# Designing a minibinder against an EthD family reductase

The target is an EthD family reductase from Alphaproteobacteria, possibly a single domain of the full protein.

Target sequence: MAVAQLLVYSNPAAGKEAEYNRWYDEQHIPDLLKIPGVVAAQRFTTDGGEWSYVTVYELDTADQAMVMEGIQSRVDTPAMVMSDAIDLETVKMVFCAAASPRQSR

Its site combines a helical stretch from Gln64 to Ser73, hydrophobic residues such as Val75, Leu88, Val91 and Met93, and the acidic Asp76, Asp84 and Glu89. The binder has 77 residues and faces this surface mainly with helices 3 and 4.

Starting design: SLTVEEVVKKIEDMVRKGELDEAEALQMLLDLGLPEVASKRLVRIYKNAKTEQQLKRASAILRLFYRNEMEYKRKNQ

The predicted pose of the binder on its target:
Amino acid sequence: MAVAQLLVYSNPAAGKEAEYNRWYDEQHIPDLLKIPGVVAAQRFTTDGGEWSYVTVYELDTADQAMVMEGIQSRVDTPAMVMSDAIDLETVKMVFCAAASPRQSR
Amino acid sequence: SLTVEEVVKKIEDMVRKGELDEAEALQMLLDLGLPEVASKRLVRIYKNAKTEQQLKRASAILRLFYRNEMEYKRKNQ
Repeated sequence: MAVAQLLVYSNPAAGKEAEYNRWYDEQHIPDLLKIPGVVAAQRFTTDGGEWSYVTVYELDTADQAMVMEGIQSRVDTPAMVMSDAIDLETVKMVFCAAASPRQSR
Repeated sequence: SLTVEEVVKKIEDMVRKGELDEAEALQMLLDLGLPEVASKRLVRIYKNAKTEQQLKRASAILRLFYRNEMEYKRKNQ
């Protein structure tokens, strides 16, 4: 069961949106799913503003430090291949802990 | 006074010139409030990078983790 989420807002680099989406879907998401604590991921477009995309990662831990260490140790290595198609300068990461039980129809 | 970004750039330059060793550079990054795991990784990239693109990506990644760490600290004060 997901007890927390990591939201990652990002933008493609100028002129590289197709490459960004391909890299994100085919390389980046699979790499993130290997990190302990990360159990699912889905990408969304936004309504605009500063970011065109957000990825929601579902976490089976609320231990933010553990997940961040997993990212930090892997980023820009063969375990998490990075691309010049993402604009790293605008990336924003938000950790969200569950404020309520999941409600559904 | 220098911004964190300017200090990080100076540390990068000094490591690549051989004017700082890895342990000294790491301690300086930790003193700025940067995360230990990311700092260790990036000091090694500064030492070993062969292209300007590798350095630019490493620096952008470090800035991302610094922004995230500062937001976490402000939220938990």

Every structure and binding outcome here is a computational prediction, not a measurement. Each design is made from the best design so far and compared with it, and all changes are to the binder.

## 1. R67M

R67M, in helix 4, decreases predicted affinity. The binder's Arg67 hydrogen bonds to the backbone of target Val91, whereas methionine cannot donate that bond and finds no lasting partner. Binder Gln53 also stops packing against target Asp84. The backbone bond probably helps hold the helix in place, and Arg67 stays.

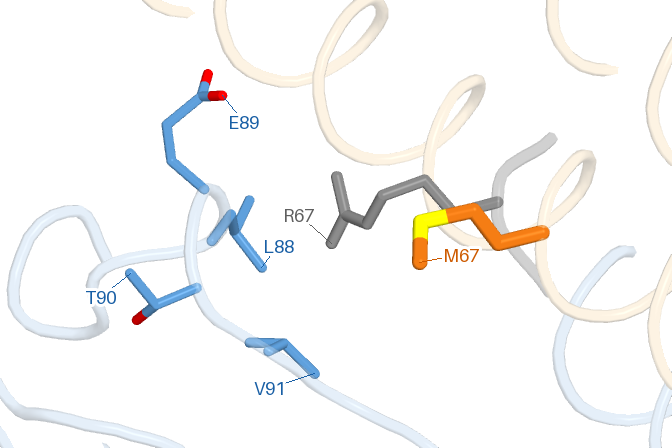
R67M near target Leu88, Glu89, Thr90 and Val91, with the old side chain gray, the new one orange and target residues blue. Throughout, dashed lines are the polar contacts of just the one model drawn; a bond that most other predictions lack is treated as absent in the text.

## 2. Q53N and F65Y

With Q53N and F65Y, both in helix 4, predicted affinity decreases. Binder Gln53 packs against and hydrogen bonds to target Asp84, which the shorter asparagine hardly reaches. Tyrosine retains phenylalanine's contacts with target Met68, Ile71, Gln72 and Val75. Either change could be responsible, and neither is kept.

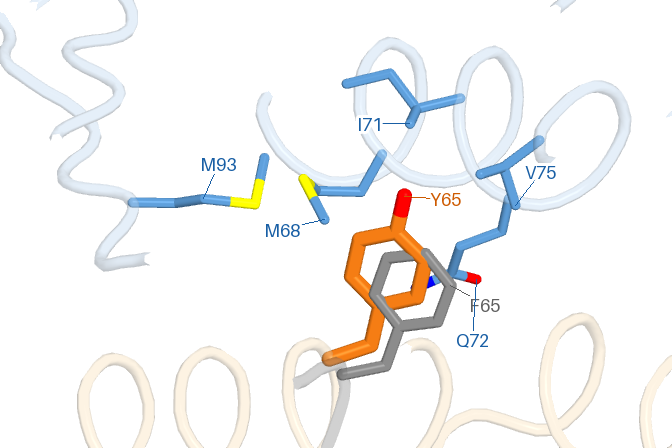
F65Y among target Met68, Ile71, Gln72, Val75 and Met93.

## 3. Q53R and R63Q

Pairing Q53R with R63Q leaves predicted affinity about the same. The binder's new Arg53 forms a salt bridge with target Asp84, while Gln63, further along helix 4, loses the bridge to target Glu89. Some packing is added against target Met82 and Met93. Gains and losses may cancel, and the starting design remains the best so far.

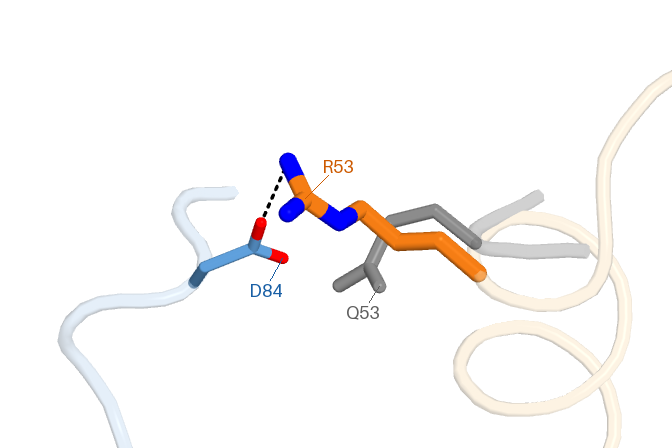
Q53R beside target Asp84.

## 4. F65Y

On its own, F65Y decreases predicted affinity sharply. The ring still touches target Met68, Ile71, Gln72 and Val75, though binder Arg41 loses its packing against target Ser73. These contacts hardly explain so large a drop, but burying a hydroxyl in a mostly nonpolar patch may be costly. The binder keeps Phe65.

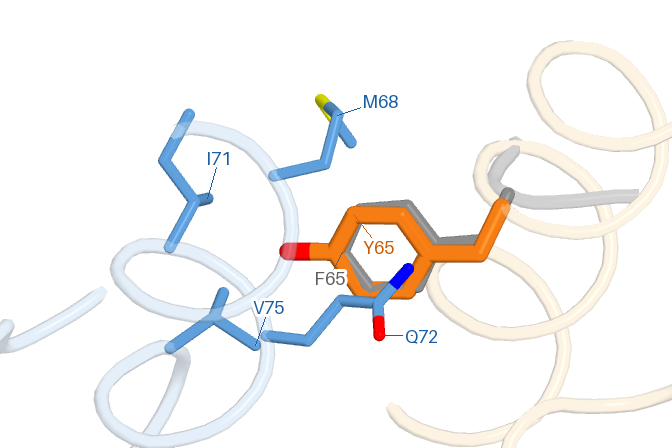
F65Y with target Met68, Ile71, Gln72 and Val75.

## 5. P35E and Y72W

Combining P35E, in a loop, with Y72W, in helix 4, decreases predicted affinity. Glutamate loses proline's contact with target Gln72, and binder Val37 and Ala38 lose theirs too. Tryptophan keeps tyrosine's packing against target Gln64 and adds a hydrogen bond. The losses around the loop may outweigh that gain, and both changes are dropped.

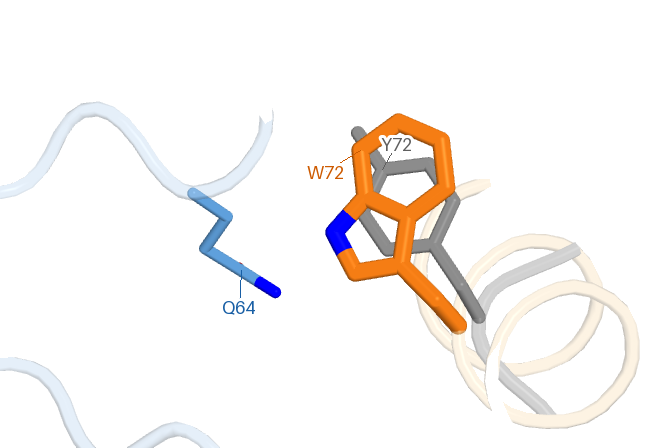
Y72W beside target Gln64.

## 6. A38R

A38R, in helix 3, increases predicted affinity. Like alanine, arginine rests against target Gln72, but it also reaches target Glu69 to form a salt bridge, a likely source of the gain. Binder Asn68 gains a hydrogen bond to target Gln72, while binder Pro35 and Val37 lose their packing. A38R is carried forward.

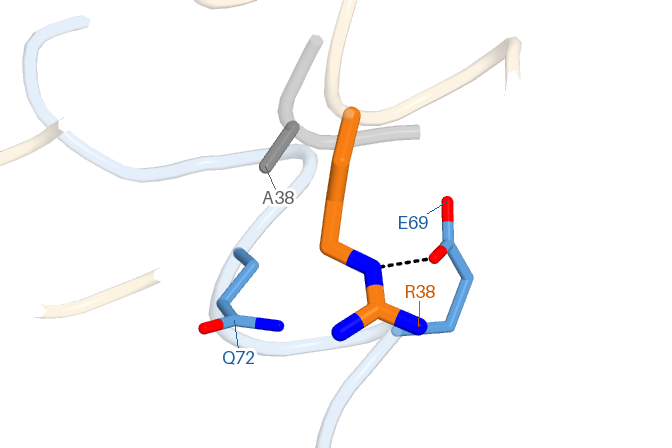
A38R with target Glu69 and Gln72.

## 7. Q53R and N68D

When Q53R and N68D are added in helix 4, predicted affinity decreases. Arginine replaces glutamine's hydrogen bond to target Asp84 with a salt bridge. Aspartate still touches target Met68 but loses asparagine's hydrogen bond to target Gln72. A negative charge may suit this acidic site poorly, although the two effects are not separated. Neither change is kept.

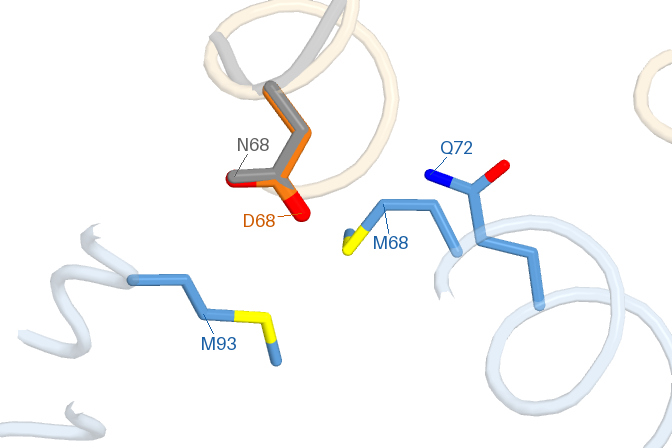
N68D near target Met68, Gln72 and Met93.

## 8. N68E

N68E alone decreases predicted affinity. Glutamate preserves both the packing against target Met68 and the hydrogen bond to target Gln72, so no lost contact explains the result. Repulsion from the acidic surface, perhaps target Glu69, would fit both this design and the previous one. The binder retains Asn68.

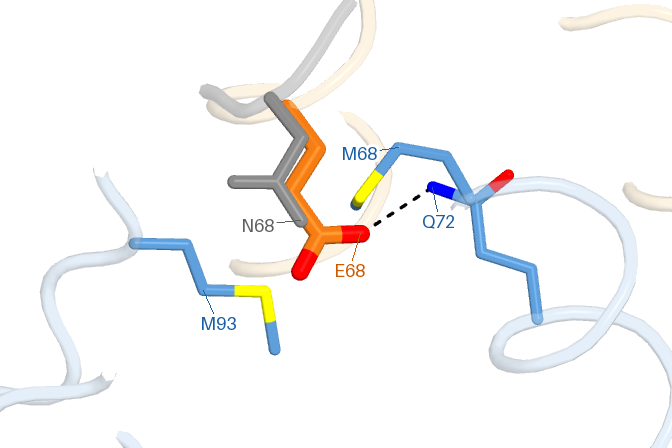
N68E near target Met68, Gln72 and Met93.

## 9. R57N

R57N, in helix 4, brings a large decrease in predicted affinity. Binder Arg57 forms salt bridges with target Asp76 and Asp84, whereas neutral asparagine offers a hydrogen bond to the latter and packing against target Leu88. Binder Gln53 also loses its hold on target Asp84. The acidic pair seems to need a long, positive side chain, so arginine stays.

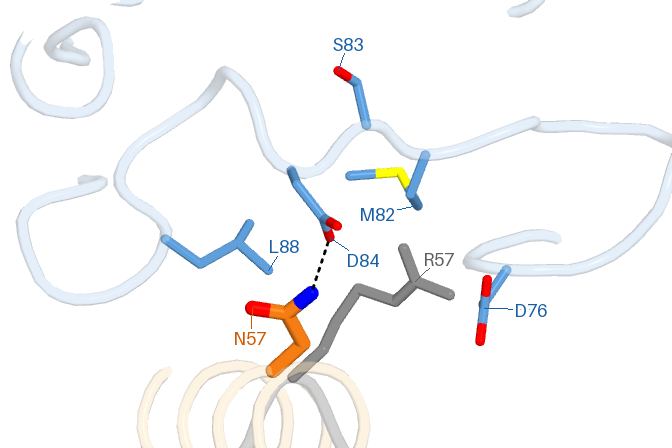
R57N with target Asp76, Met82, Ser83, Asp84 and Leu88.

## 10. I61G and N68E

Together, I61G and N68E decrease predicted affinity steeply, and the binder can no longer be placed reliably on the target. Glycine removes the side chain that lay against target Val75 and Asp76, and may loosen helix 4. This plausibly compounds the cost of N68E, but there are no dependable new contacts to examine. Both changes are discarded.

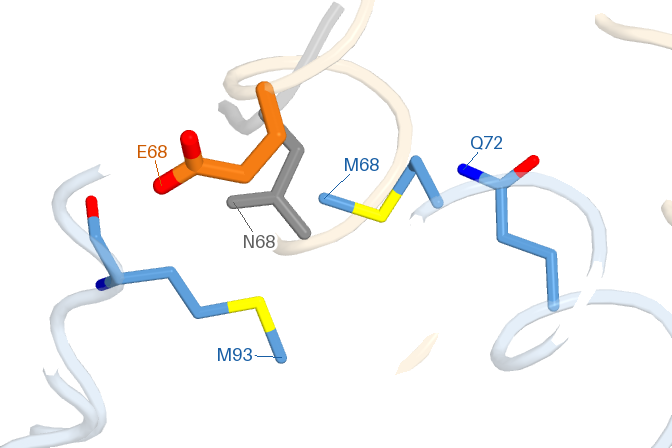
N68E with target Met68, Gln72 and Met93.

## 11. P35N and R41Q

With P35N and R41Q, predicted affinity increases. At binder position 35, neither residue makes a lasting target contact. In helix 3, glutamine trades arginine's packing against target Thr77 for a hydrogen bond to the backbone of target Gln72. That bond may help, but so might a more flexible loop. Both changes join A38R in the best design so far.

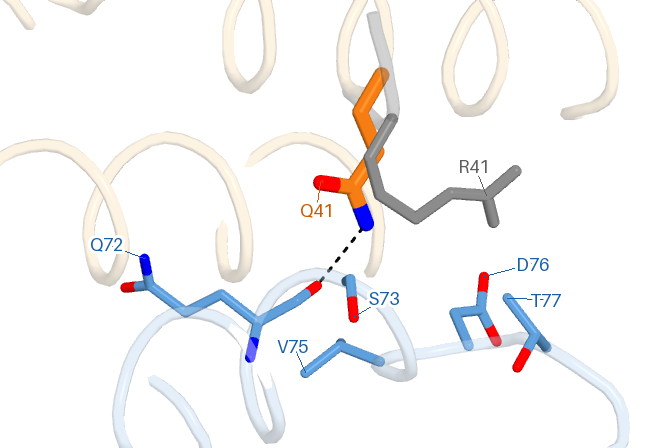
R41Q near target Gln72, Ser73, Val75, Asp76 and Thr77.

## 12. R38Y and R57V

R38Y with R57V greatly decreases predicted affinity. Tyrosine packs against target Glu69 and Gln72 and hydrogen bonds to the latter, but gives up arginine's salt bridge. Valine loses the bridges to target Asp76 and Asp84 and only grazes target Leu88. Given design 9, losing binder Arg57 probably contributes heavily. Neither change is kept.

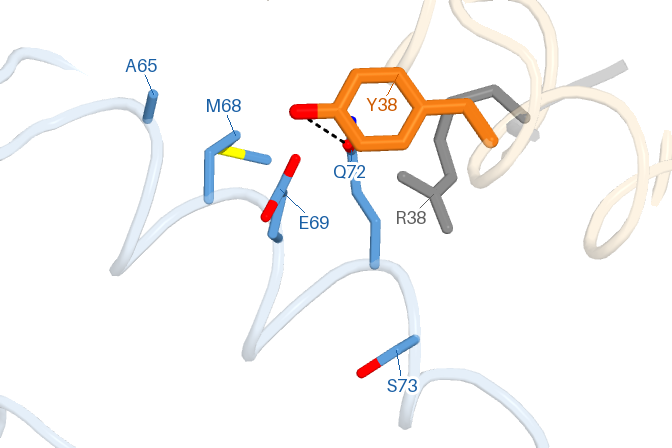
R38Y with target Ala65, Met68, Glu69, Gln72 and Ser73.

## 13. R63H

After R63H, predicted affinity decreases sharply. Binder Arg63 lies against target Glu89 and forms a salt bridge with it, while histidine, shorter and mostly uncharged, holds no target contact. Binder Ala60 also loses its packing against that glutamate. The charge pair appears to be an anchor for helix 4, and arginine stays.

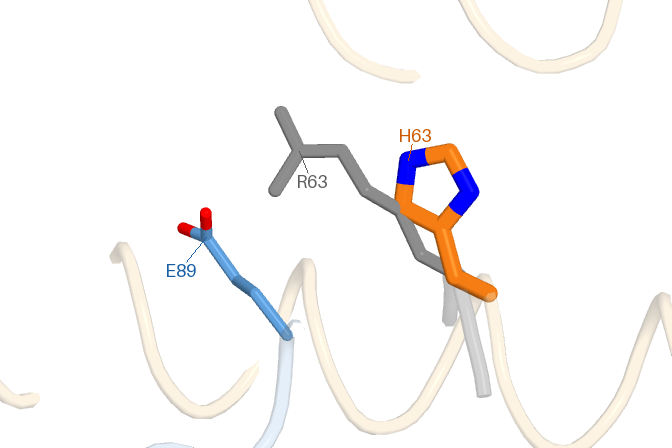
R63H beside target Glu89.

## 14. K56Y

K56Y, in helix 4, leaves predicted affinity essentially unchanged. Lysine only brushes target Glu89, and tyrosine makes no persistent contact. The position seems to lie outside the working interface, which would explain why such different side chains are tolerated. The change is not adopted.

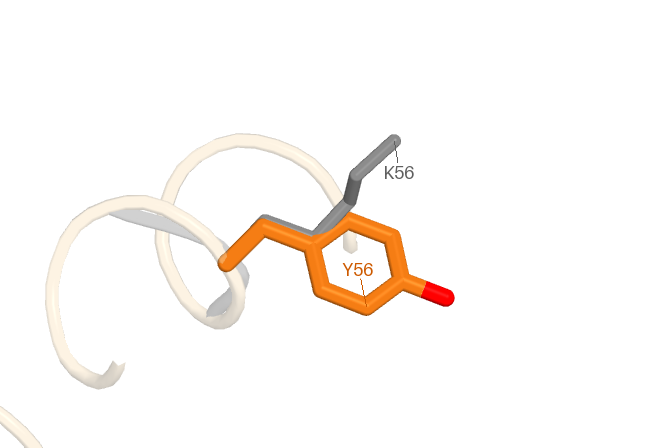
K56Y, with no target residue near enough to be drawn.

## 15. Q41F and R67K

Q41F and R67K together cause a large decrease in predicted affinity. Phenylalanine packs against target Ser73, Val75 and Thr77 but cannot make glutamine's bond to the backbone of target Gln72. Lysine preserves arginine's bond to the backbone of target Val91. This points tentatively to the bulky ring, though neither change is tested alone. Both are dropped.

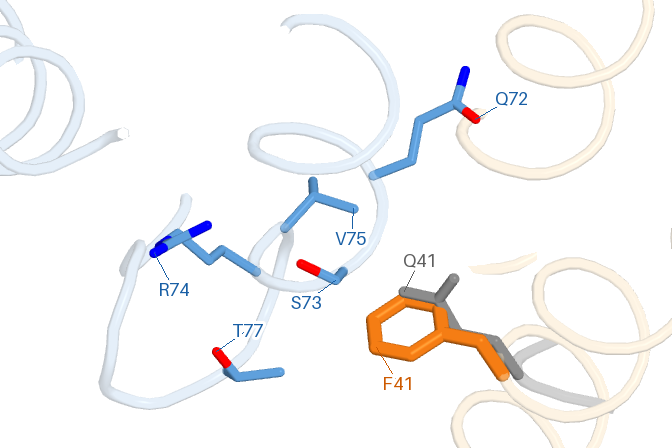
Q41F among target Gln72, Ser73, Arg74, Val75 and Thr77.

## 16. I61Y

I61Y decreases predicted affinity. Tyrosine keeps isoleucine's contacts with target Val75 and Asp76 and also reaches target Leu88. However, binder Arg57, a helical turn away, loses its salt bridge with target Asp76 and picks up backbone hydrogen bonds. The larger ring may displace this arginine, and the binder keeps Ile61.

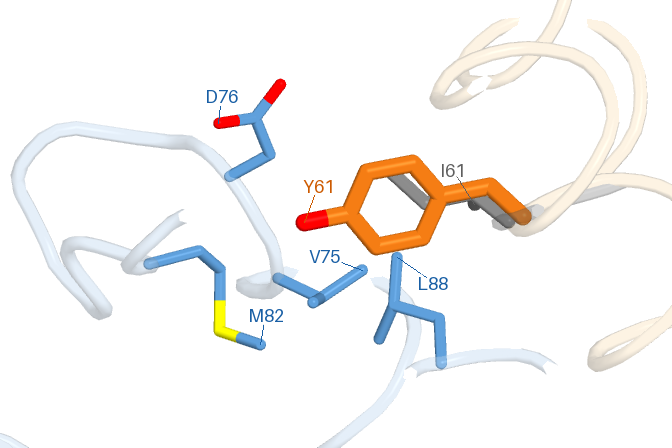
I61Y with target Val75, Asp76, Met82 and Leu88.

## 17. R38A

R38A, which restores the original alanine, increases predicted affinity. The salt bridge with target Glu69 disappears, but packing against target Gln72 remains. Binder Val37 now touches both, and binder Asn35 hydrogen bonds to target Gln72 as binder Gln41 and Asn68 lose their bonds to it.

Since the opposite change helps in design 6, the preference appears to depend on the neighbors. With Asn35 and Gln41 in the binder, a small side chain may let helix 3 settle closer. R38A is carried forward.

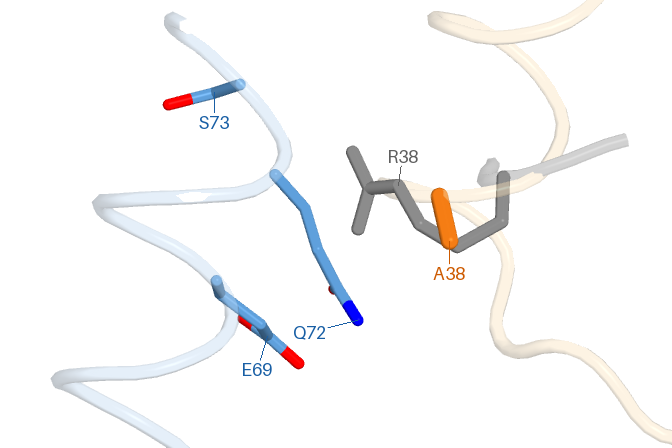
R38A near target Glu69, Gln72 and Ser73.

## 18. N68Q

With N68Q, predicted affinity holds about level. Asparagine touches target Met68 and Met93, while glutamine touches only Met68, which binder Phe65 now contacts too. Tolerance of a longer neutral amide suggests that charge, more than size, is the drawback of the acidic variants. The change is not kept.

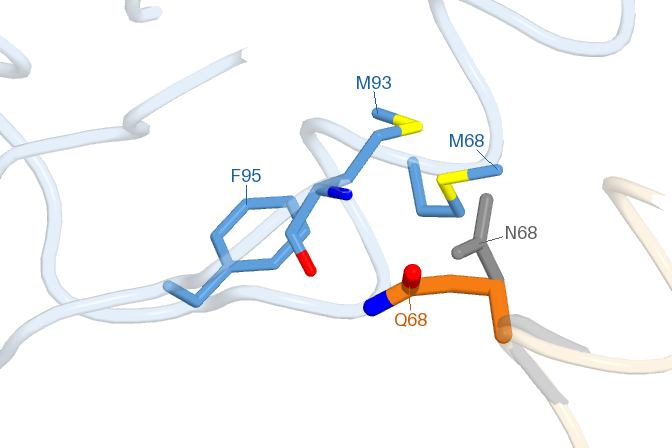
N68Q with target Met68, Met93 and Phe95.

## The final design

Design 17 is the best overall. It differs from the start only by P35N and R41Q, yet its predicted affinity is far higher, and its interface is modelled with confidence.

Final sequence: SLTVEEVVKKIEDMVRKGELDEAEALQMLLDLGLNEVASKQLVRIYKNAKTEQQLKRASAILRLFYRNEMEYKRKNQ

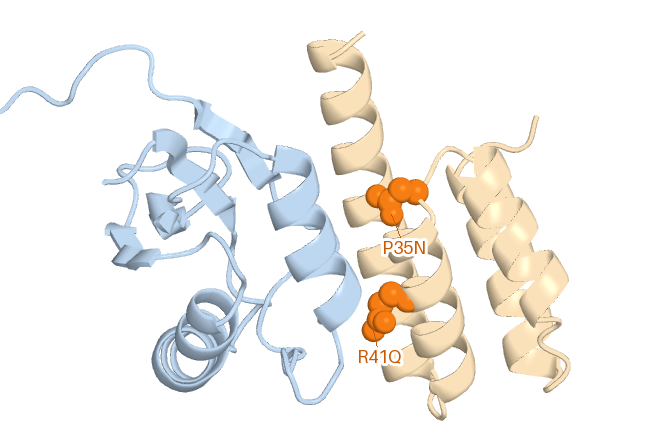
The final complex, with the target pale blue, the binder pale orange and the side chains changed by P35N and R41Q as orange spheres.

## What this target wants from a binder

The predictions favor long, positive side chains on helix 4. Binder Arg57 bridges target Asp76 and Asp84, binder Arg63 pairs with target Glu89, and binder Arg67 bonds to the backbone of target Val91. Binder Gln53 adds a hydrogen bond to target Asp84. Among these polar anchors, the binder's nonpolar Ala60, Ile61, Leu64 and Phe65 cover target Val75, Leu88, Val91 and Met93.

Around target Gln72, the favored binder combination is neutral amides at positions 35 and 41, with Val37 and a small Ala38 between them. Binder position 68 accepts either neutral amide, and position 56 appears to matter little.

The predictions argue against shortening or neutralizing the anchoring arginines, placing tyrosine at binder position 61 or 65, or putting an acid at 68. Glutamate at 35, phenylalanine at 41 and glycine at 61 also look unfavorable, though each is seen only alongside another change.